Nanobody designs against a bacterial Roadblock/LC7 domain-containing protein

Target sequence: MIFQTVLDEIVQRAEGVLGVVIMGMDGIAIGEHIVDPSCSIQTVGIEYATAIKSIQNAAGSLSAGDVHEVIINTTSNVILLRLITPEYFVALAMTPDGNHGKARYLLRMAMPQLVEEFR

Starting nanobody, numbered sequentially along the chain: QVQLVESGGGLVQAGGSLRLSCAASGFTSDIYITHWYRQAPGKEREWVAAIGSIDDLTHYADSVKGRFTISRDNAKNTVYLQMNSLKPEDTAVYYCNVEEFPDSFTVRNYWGQGTQVTVSA

Predicted complex (target, then binder):
Amino acid sequence: MIFQTVLDEIVQRAEGVLGVVIMGMDGIAIGEHIVDPSCSIQTVGIEYATAIKSIQNAAGSLSAGDVHEVIINTTSNVILLRLITPEYFVALAMTPDGNHGKARYLLRMAMPQLVEEFR
Amino acid sequence: QVQLVESGGGLVQAGGSLRLSCAASGFTSDIYITHWYRQAPGKEREWVAAIGSIDDLTHYADSVKGRFTISRDNAKNTVYLQMNSLKPEDTAVYYCNVEEFPDSFTVRNYWGQGTQVTVSA
Repeated sequence: MIFQTVLDEIVQRAEGVLGVVIMGMDGIAIGEHIVDPSCSIQTVGIEYATAIKSIQNAAGSLSAGDVHEVIINTTSNVILLRLITPEYFVALAMTPDGNHGKARYLLRMAMPQLVEEFR
Repeated sequence: QVQLVESGGGLVQAGGSLRLSCAASGFTSDIYITHWYRQAPGKEREWVAAIGSIDDLTHYADSVKGRFTISRDNAKNTVYLQMNSLKPEDTAVYYCNVEEFPDSFTVRNYWGQGTQVTVSA
């Protein structure tokens, strides 16, 4: 219930969100909110989970510390990925003209609450 | 550039109250988060509370929920941490942190110098 409440609030407060999901690195979604029916946010999460794992491995090899966020800017959309723990993340898809700064802020504000759920 | 000045720390008996202030200036963005962190001797710095700049969202660590209240006075550009029912384990240096989101891809972090809170048994 907390996961869904957090996602619903993010979508309510940010403009331009196409969809958002909380997902484990195993590709299993534990919450989602789809705004645009054509947004396959679970598929986006599954595909980028592999990328996040590769980025985490690279950060480890470079002694860079923990990965906090990954931002992917494409012609079609912007994908915001934010780590909750090393094993769980939020993926949020936005239109290219959405307020990405506000969305990043909202994801960051949600992290303390989400982190507590995975203690 | 953002400058942060903490105040309000001191010595208080268990069960007492203190109010910390974080006065801020020099913001270049309307979108930022003000946090309080604390660090006890020999321990890792831990997050305590946060308040958002644009919607007054607040969050608290479980260890302080119900006892601490974070608030903002926009006219004074000051964030407060009201600490009630203080316990000896709340003893720490308390730091104000601003996490500023000036554009879609940048994050800037600013820290104050800290204010000591000591709670005697």

Nothing here was measured experimentally: all structures and effects on binding are computational predictions.

Candidate 1. With p.Tyr32Ser in CDR1 and p.Ser104Glu in CDR3, predicted affinity is higher. Binder position 32 still only grazes target Tyr105, and position 104 keeps its backbone hydrogen bond to target Arg104. The contacts change elsewhere: binder Leu57 and His59 reach target Glu9, Trp47 meets target Gln113, and Asp62 no longer sits near the like-charged target Glu116. These shifts may outweigh some lost CDR3 packing. Neither replacement can be credited alone, and both enter the incumbent, the best design so far.

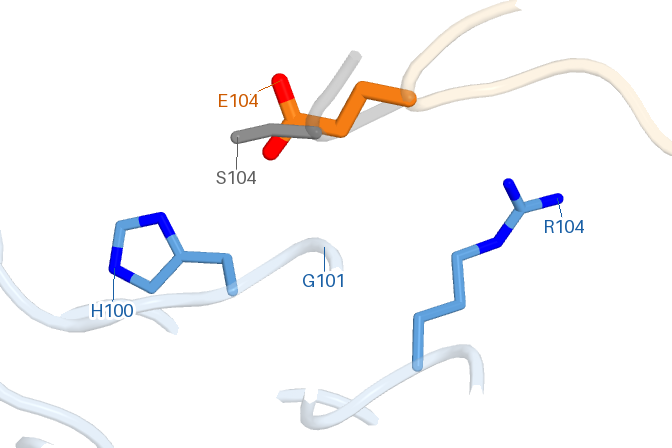
The p.Ser104Glu site with target His100, Gly101 and Arg104, showing the old side chain in gray, the new in orange and target residues in blue. Only one of the repeated predictions is pictured each time, with dashes for its possible hydrogen bonds; the text follows the consensus of the predictions, so the two can differ.

Candidate 2. The CDR2 pair p.Gly52Leu and p.Leu57Glu gives much lower predicted affinity and is dropped. No reliable binding arrangement emerges. In the incumbent, Gly52 lies just against target Tyr105 and Met109, while Leu57 rests on target Glu9, Arg13 and Met109. Leucine may crowd the first site, and glutamate would bring a like charge toward Glu9 at the second.

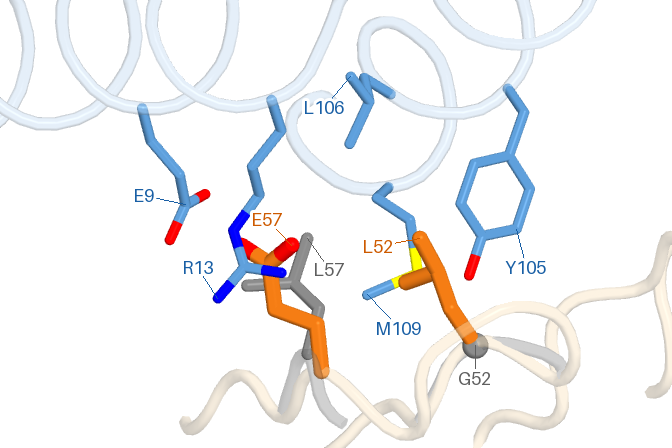
Replacements p.Gly52Leu and p.Leu57Glu overlaid on the earlier pose, near target Glu9, Arg13, Tyr105 and Met109.

Candidate 3. For p.Ile33Tyr in CDR1 with p.Ile51Tyr in CDR2, predicted affinity is far lower, and the incumbent stays. The complex cannot be modelled with confidence. Binder Ile33 normally fits against target Tyr105, Arg108 and Met109, where an aromatic ring may be too large. Ile51 hardly reaches Met109, but its replacement could disturb the nanobody's own packing.

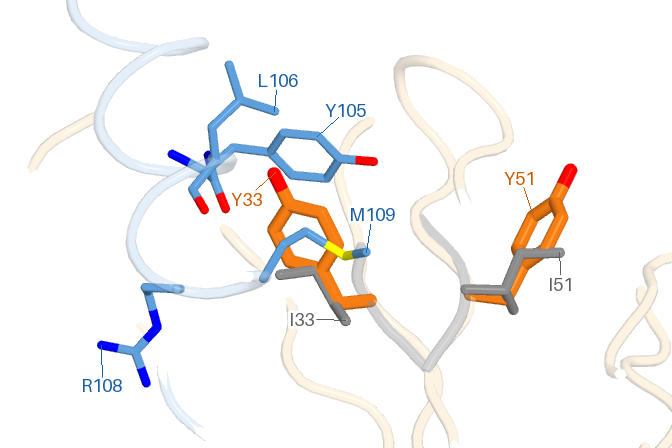
Replacements p.Ile33Tyr and p.Ile51Tyr overlaid on the earlier pose, near target Tyr105, Arg108 and Met109.

Candidate 4. Combining p.Gly52Ala in CDR2 with p.Glu99Tyr in CDR3 leaves predicted affinity much lower, so neither is kept. Ala52 now presses on target Tyr105 and Met109, and Tyr99 trades a salt bridge with target Arg108 for packing. Other contacts appear, but binder His59 loses its hydrogen bond to the target's Met109 backbone. The missing charge pair, crowding at position 52, or both could be responsible.

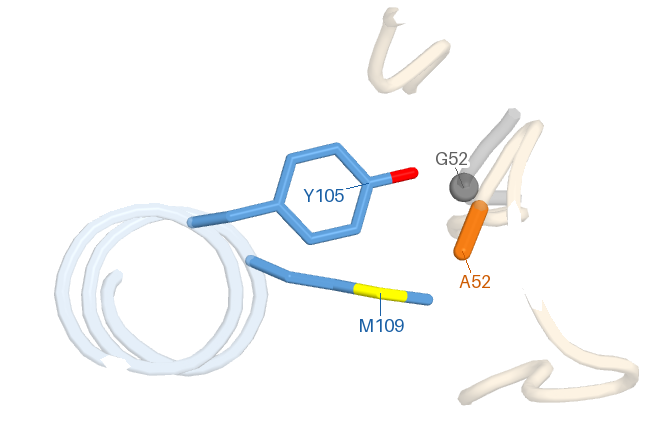
The p.Gly52Ala site with target Tyr105 and Met109.

Candidate 5. On its own, p.Asp55Trp in CDR2 makes predicted affinity far lower and is set aside. Binder Asp55 forms a salt bridge with target Arg13, whereas the tryptophan variant finds no dependable pose. A small acid probably suits this positively charged spot better than a large neutral ring.

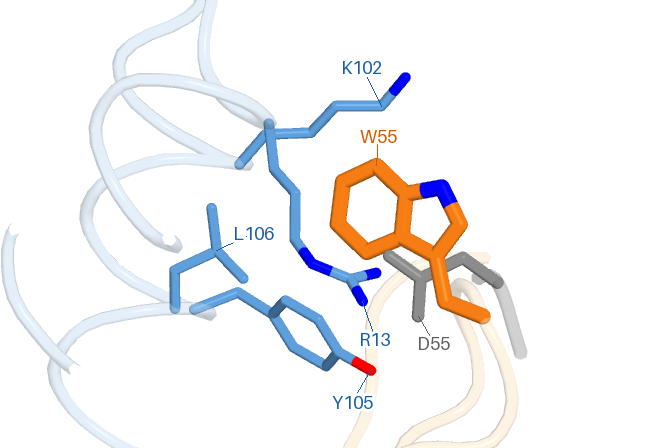
The p.Asp55Trp site with target Arg13, Lys102, Tyr105 and Leu106.

Candidate 6. With p.Pro102Ile in CDR3, predicted affinity is higher, and this design becomes the incumbent. Neither residue touches the target consistently, so contacts do not explain the gain. Removing proline's backbone constraint may help the loop settle.

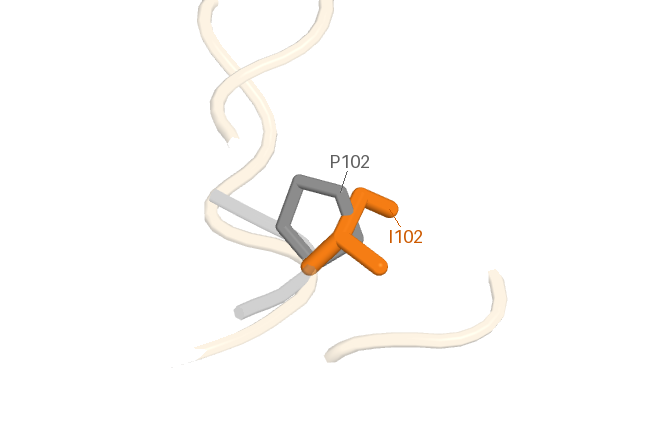
The p.Pro102Ile site, with no target residue close enough to draw.

Candidate 7. Together, p.Thr58Ile in CDR2 and p.Phe105Ile in CDR3 yield higher predicted affinity, and both are carried forward. Binder position 58 makes no lasting target contact before or after. Phe105 only brushed target Arg104, while Ile105 forms a backbone hydrogen bond with it. The smaller side chain may let the loop lie closer, although the two effects cannot be separated.

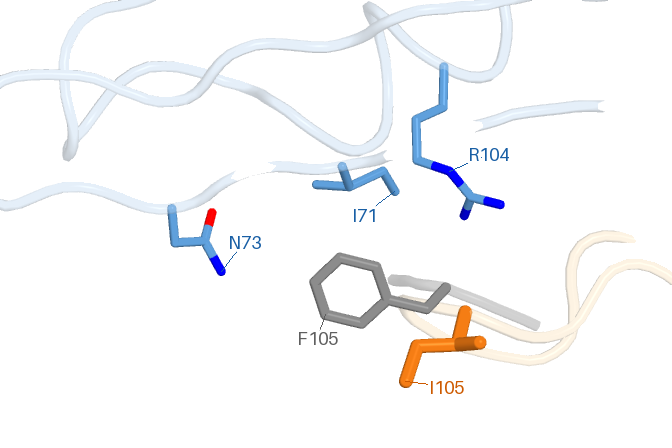
The p.Phe105Ile site with target Ile71, Asn73 and Arg104.

Candidate 8. After p.Ile54Ser in CDR2, predicted affinity is lower, so isoleucine stays. Serine preserves the backbone hydrogen bond and packing with target Tyr105 but no longer reaches target Lys102. Binder Ile31 gains contact with Tyr105, apparently without making up for the lost nonpolar cover along the lysine's side chain.

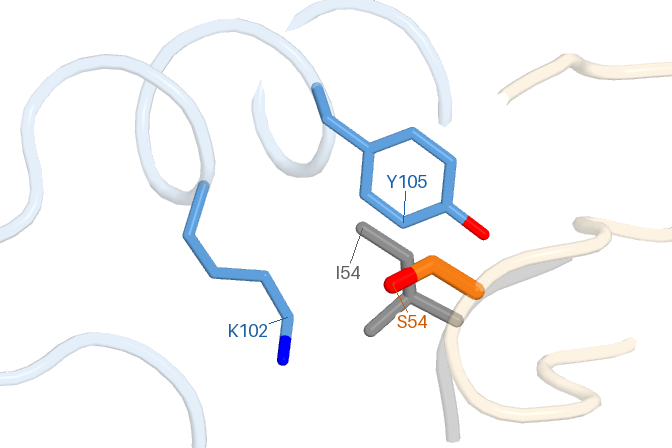
The p.Ile54Ser site with target Lys102 and Tyr105.

Candidate 9. The CDR1 replacement p.Ile33Leu has lower predicted affinity than the incumbent and is not retained. Leucine meets the same target residues, Tyr105, Arg108 and Met109. Nearby, binder Ile31 and Ala50 gain packing, but Ile54 leaves target Lys102 and His59 loses its bond to the Met109 backbone. Moving a branch in an equally sized side chain seems enough to shift the fit.

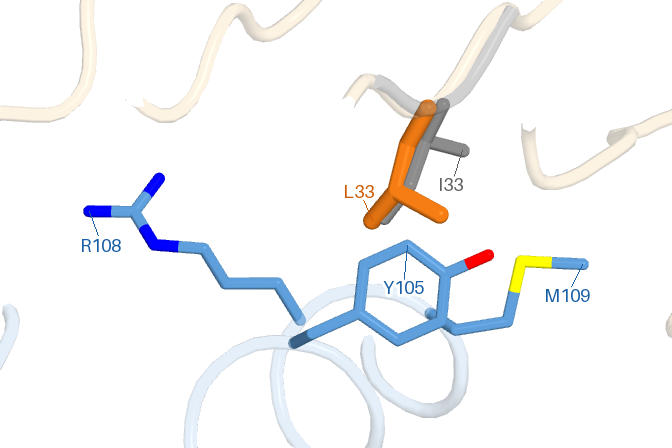
The p.Ile33Leu site with target Tyr105, Arg108 and Met109.

Candidate 10. When CDR1 carries p.Ser32Asn and p.Ile33Val, predicted affinity is much lower, and both are discarded. Asn32 remains at the fringe of target Tyr105. Val33 holds Tyr105 and Met109 but falls short of target Arg108, which binder Glu99 now packs against. Underfilling at position 33 is plausible, though the asparagine may contribute.

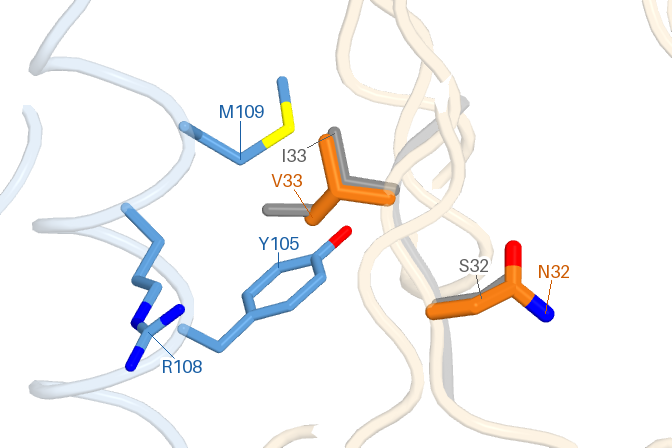
Replacements p.Ser32Asn and p.Ile33Val with target Tyr105, Arg108 and Met109.

Candidate 11. For the CDR2 neighbours p.Ser53Val and p.Ile54Leu, predicted affinity is far lower, leaving the incumbent in place. Both positions keep their backbone hydrogen bonds to target Tyr105, but Leu54 misses target Lys102, as serine did. That loss may not explain the whole drop, since a branched valine could also strain the turn.

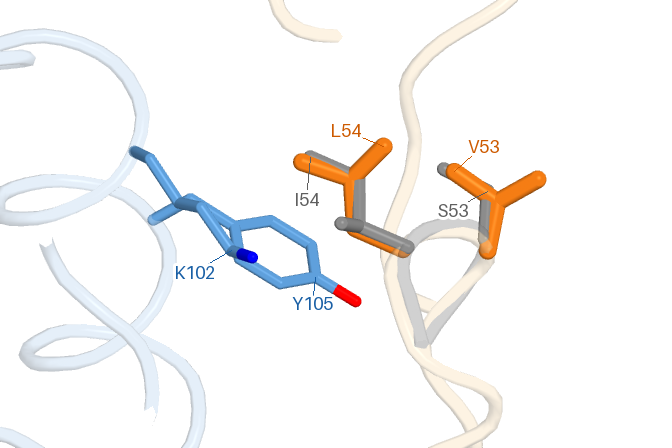
Replacements p.Ser53Val and p.Ile54Leu with target Lys102 and Tyr105.

Candidate 12. In CDR3, p.Phe101Lys with p.Glu104Pro results in much lower predicted affinity and goes no further. The placement of the nanobody becomes uncertain. Binder Phe101 had lain against target Tyr105 and Arg108, where lysine would add positive charge to a basic surface. Proline could distort the backbone through which Glu104 bonds to target Arg104.

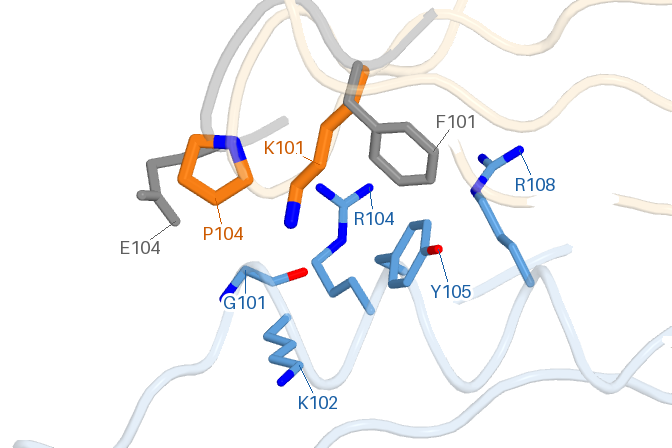
Replacements p.Phe101Lys and p.Glu104Pro overlaid on the earlier pose, near target Arg104, Tyr105 and Arg108.

Candidate 13. Pairing p.Ile33Tyr in CDR1 with p.Ile105Leu in CDR3 gives far lower predicted affinity, and the incumbent is unchanged. No convincing complex is modelled, so the fate of binder position 105's bond to target Arg104 is unknown. Tyr33 is shared with candidate 3, which points to crowding against target Tyr105, Arg108 and Met109, though it is never tested alone.

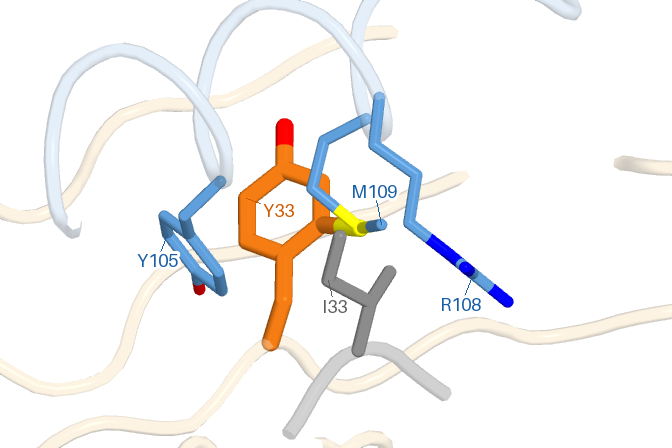
The p.Ile33Tyr site with target Tyr105, Arg108 and Met109.

Candidate 14. With p.Leu57Ile in CDR2 and p.Glu104Val in CDR3, predicted affinity is much lower, and neither is adopted. Ile57 keeps target Arg13 and Met109 but loses target Glu9. Val104 retains the backbone bond to target Arg104 while removing negative charge near it. Either poorer shape or poorer charge matching could account for the drop.

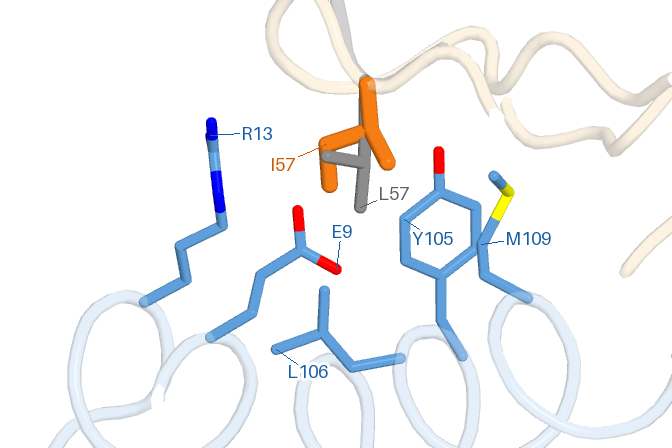
The p.Leu57Ile site with target Glu9, Arg13, Tyr105, Leu106 and Met109.

Candidate 15. The single CDR2 replacement p.Leu57Tyr has far lower predicted affinity, so leucine remains. The variant has no trustworthy pose. The space that Leu57 fills among target Glu9, Arg13 and Met109 probably cannot take a long, rigid ring.

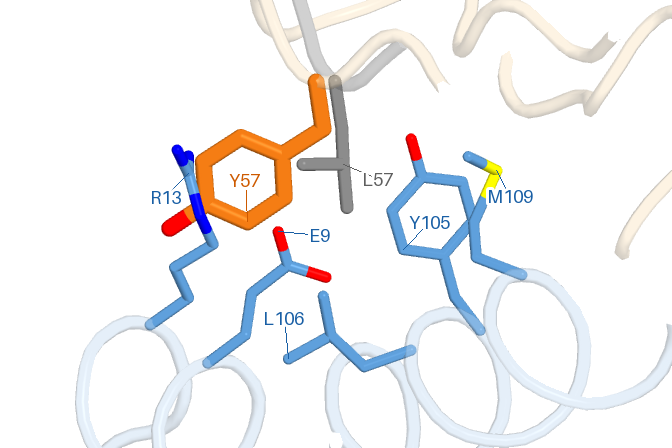
Replacement p.Leu57Tyr overlaid on the earlier pose, near target Glu9, Arg13, Tyr105 and Met109.

Candidate 16. For p.Gly52Asn in CDR2, predicted affinity is lower, and glycine is kept. Asparagine packs against target Tyr105 and Met109, which glycine only skimmed, and several neighbours gain contacts. However, binder Ile33 loses target Arg108, and Ile54 loses both target Lys102 and its backbone bond to Tyr105. As the leucine and alanine variants also suggest, a side chain here may displace more useful contacts.

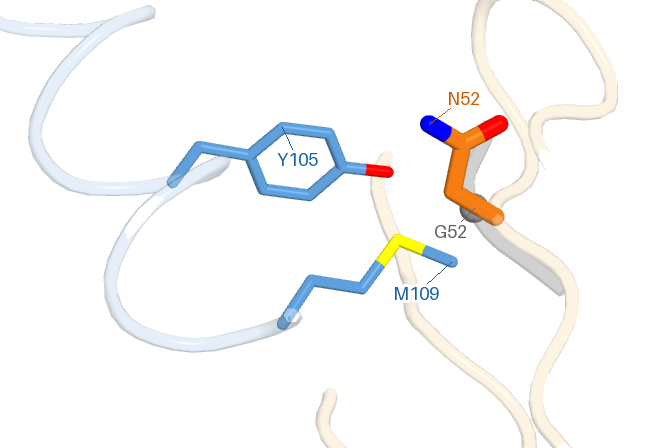
The p.Gly52Asn site with target Tyr105 and Met109.

Candidate 17. With p.Ile105Trp and p.Val107Trp in CDR3, predicted affinity is essentially unchanged, and the incumbent stands. Binder Trp105 gives up the backbone bond to target Arg104. Trp107 adds target Tyr105 to valine's contact with Arg108, while binder Phe101 loses both. One aromatic ring appears to take over from another without net benefit.

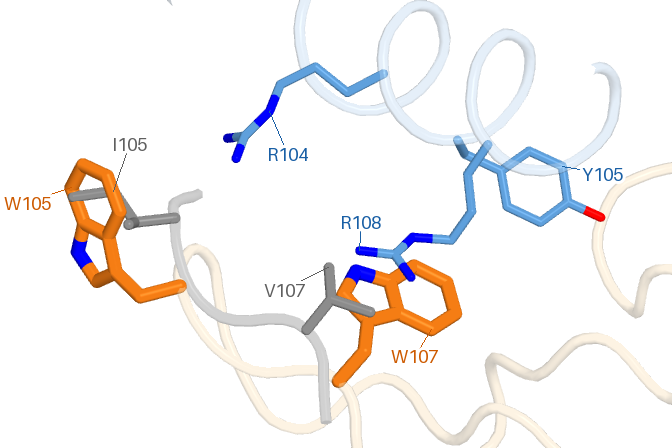
Replacements p.Ile105Trp and p.Val107Trp with target Arg104, Tyr105 and Arg108.

The best design overall is candidate 7, carrying p.Tyr32Ser, p.Thr58Ile, p.Pro102Ile, p.Ser104Glu and p.Phe105Ile. Its predicted affinity is much higher than the starting nanobody's, and its interface is modelled with confidence.

Final sequence: QVQLVESGGGLVQAGGSLRLSCAASGFTSDISITHWYRQAPGKEREWVAAIGSIDDLIHYADSVKGRFTISRDNAKNTVYLQMNSLKPEDTAVYYCNVEEFIDEITVRNYWGQGTQVTVSA

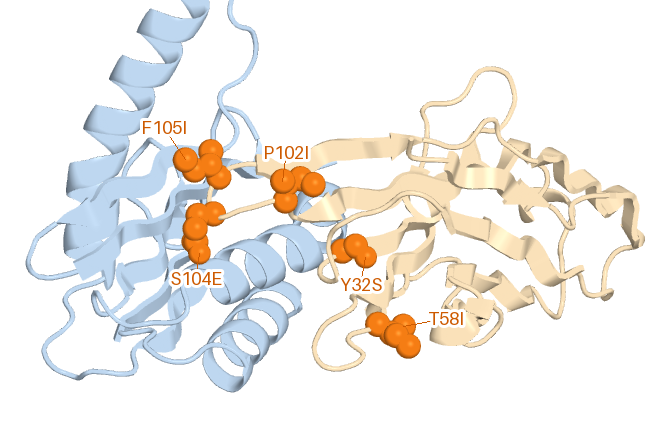
The whole final complex, with the target in pale blue, the binder in pale orange and side chains that differ from the start as orange spheres.

The predictions favor a close nonpolar fit to the target's helical surface around Tyr105, Arg108 and Met109. On the binder, that means isoleucine at 33 and 54, leucine at 57, glycine at 52, and an aromatic ring over target Tyr105 and Arg108, supplied by Phe101. Acidic side chains complement the basic residues: binder Asp55 pairs with target Arg13 and Lys102, and Glu99 with Arg108. Binder His59 hydrogen-bonds to target Glu9, Gln113 and the Met109 backbone, while His35 and Trp47 cover target Pro112. Backbone bonds link binder positions 53 and 54 to target Tyr105, and 104 and 105 to target Arg104.

The predictions disfavor large rings at binder positions 55 and 57, and probably 33, along with added bulk at 52 and reshaping of the closely fitted isoleucines at 33 and 54. Removing the binder's acids or adding positive charge near target Arg108 also looks risky, although the evidence comes mostly from paired replacements. The predicted gains come from peripheral positions, especially in CDR3, with the central side chains left intact.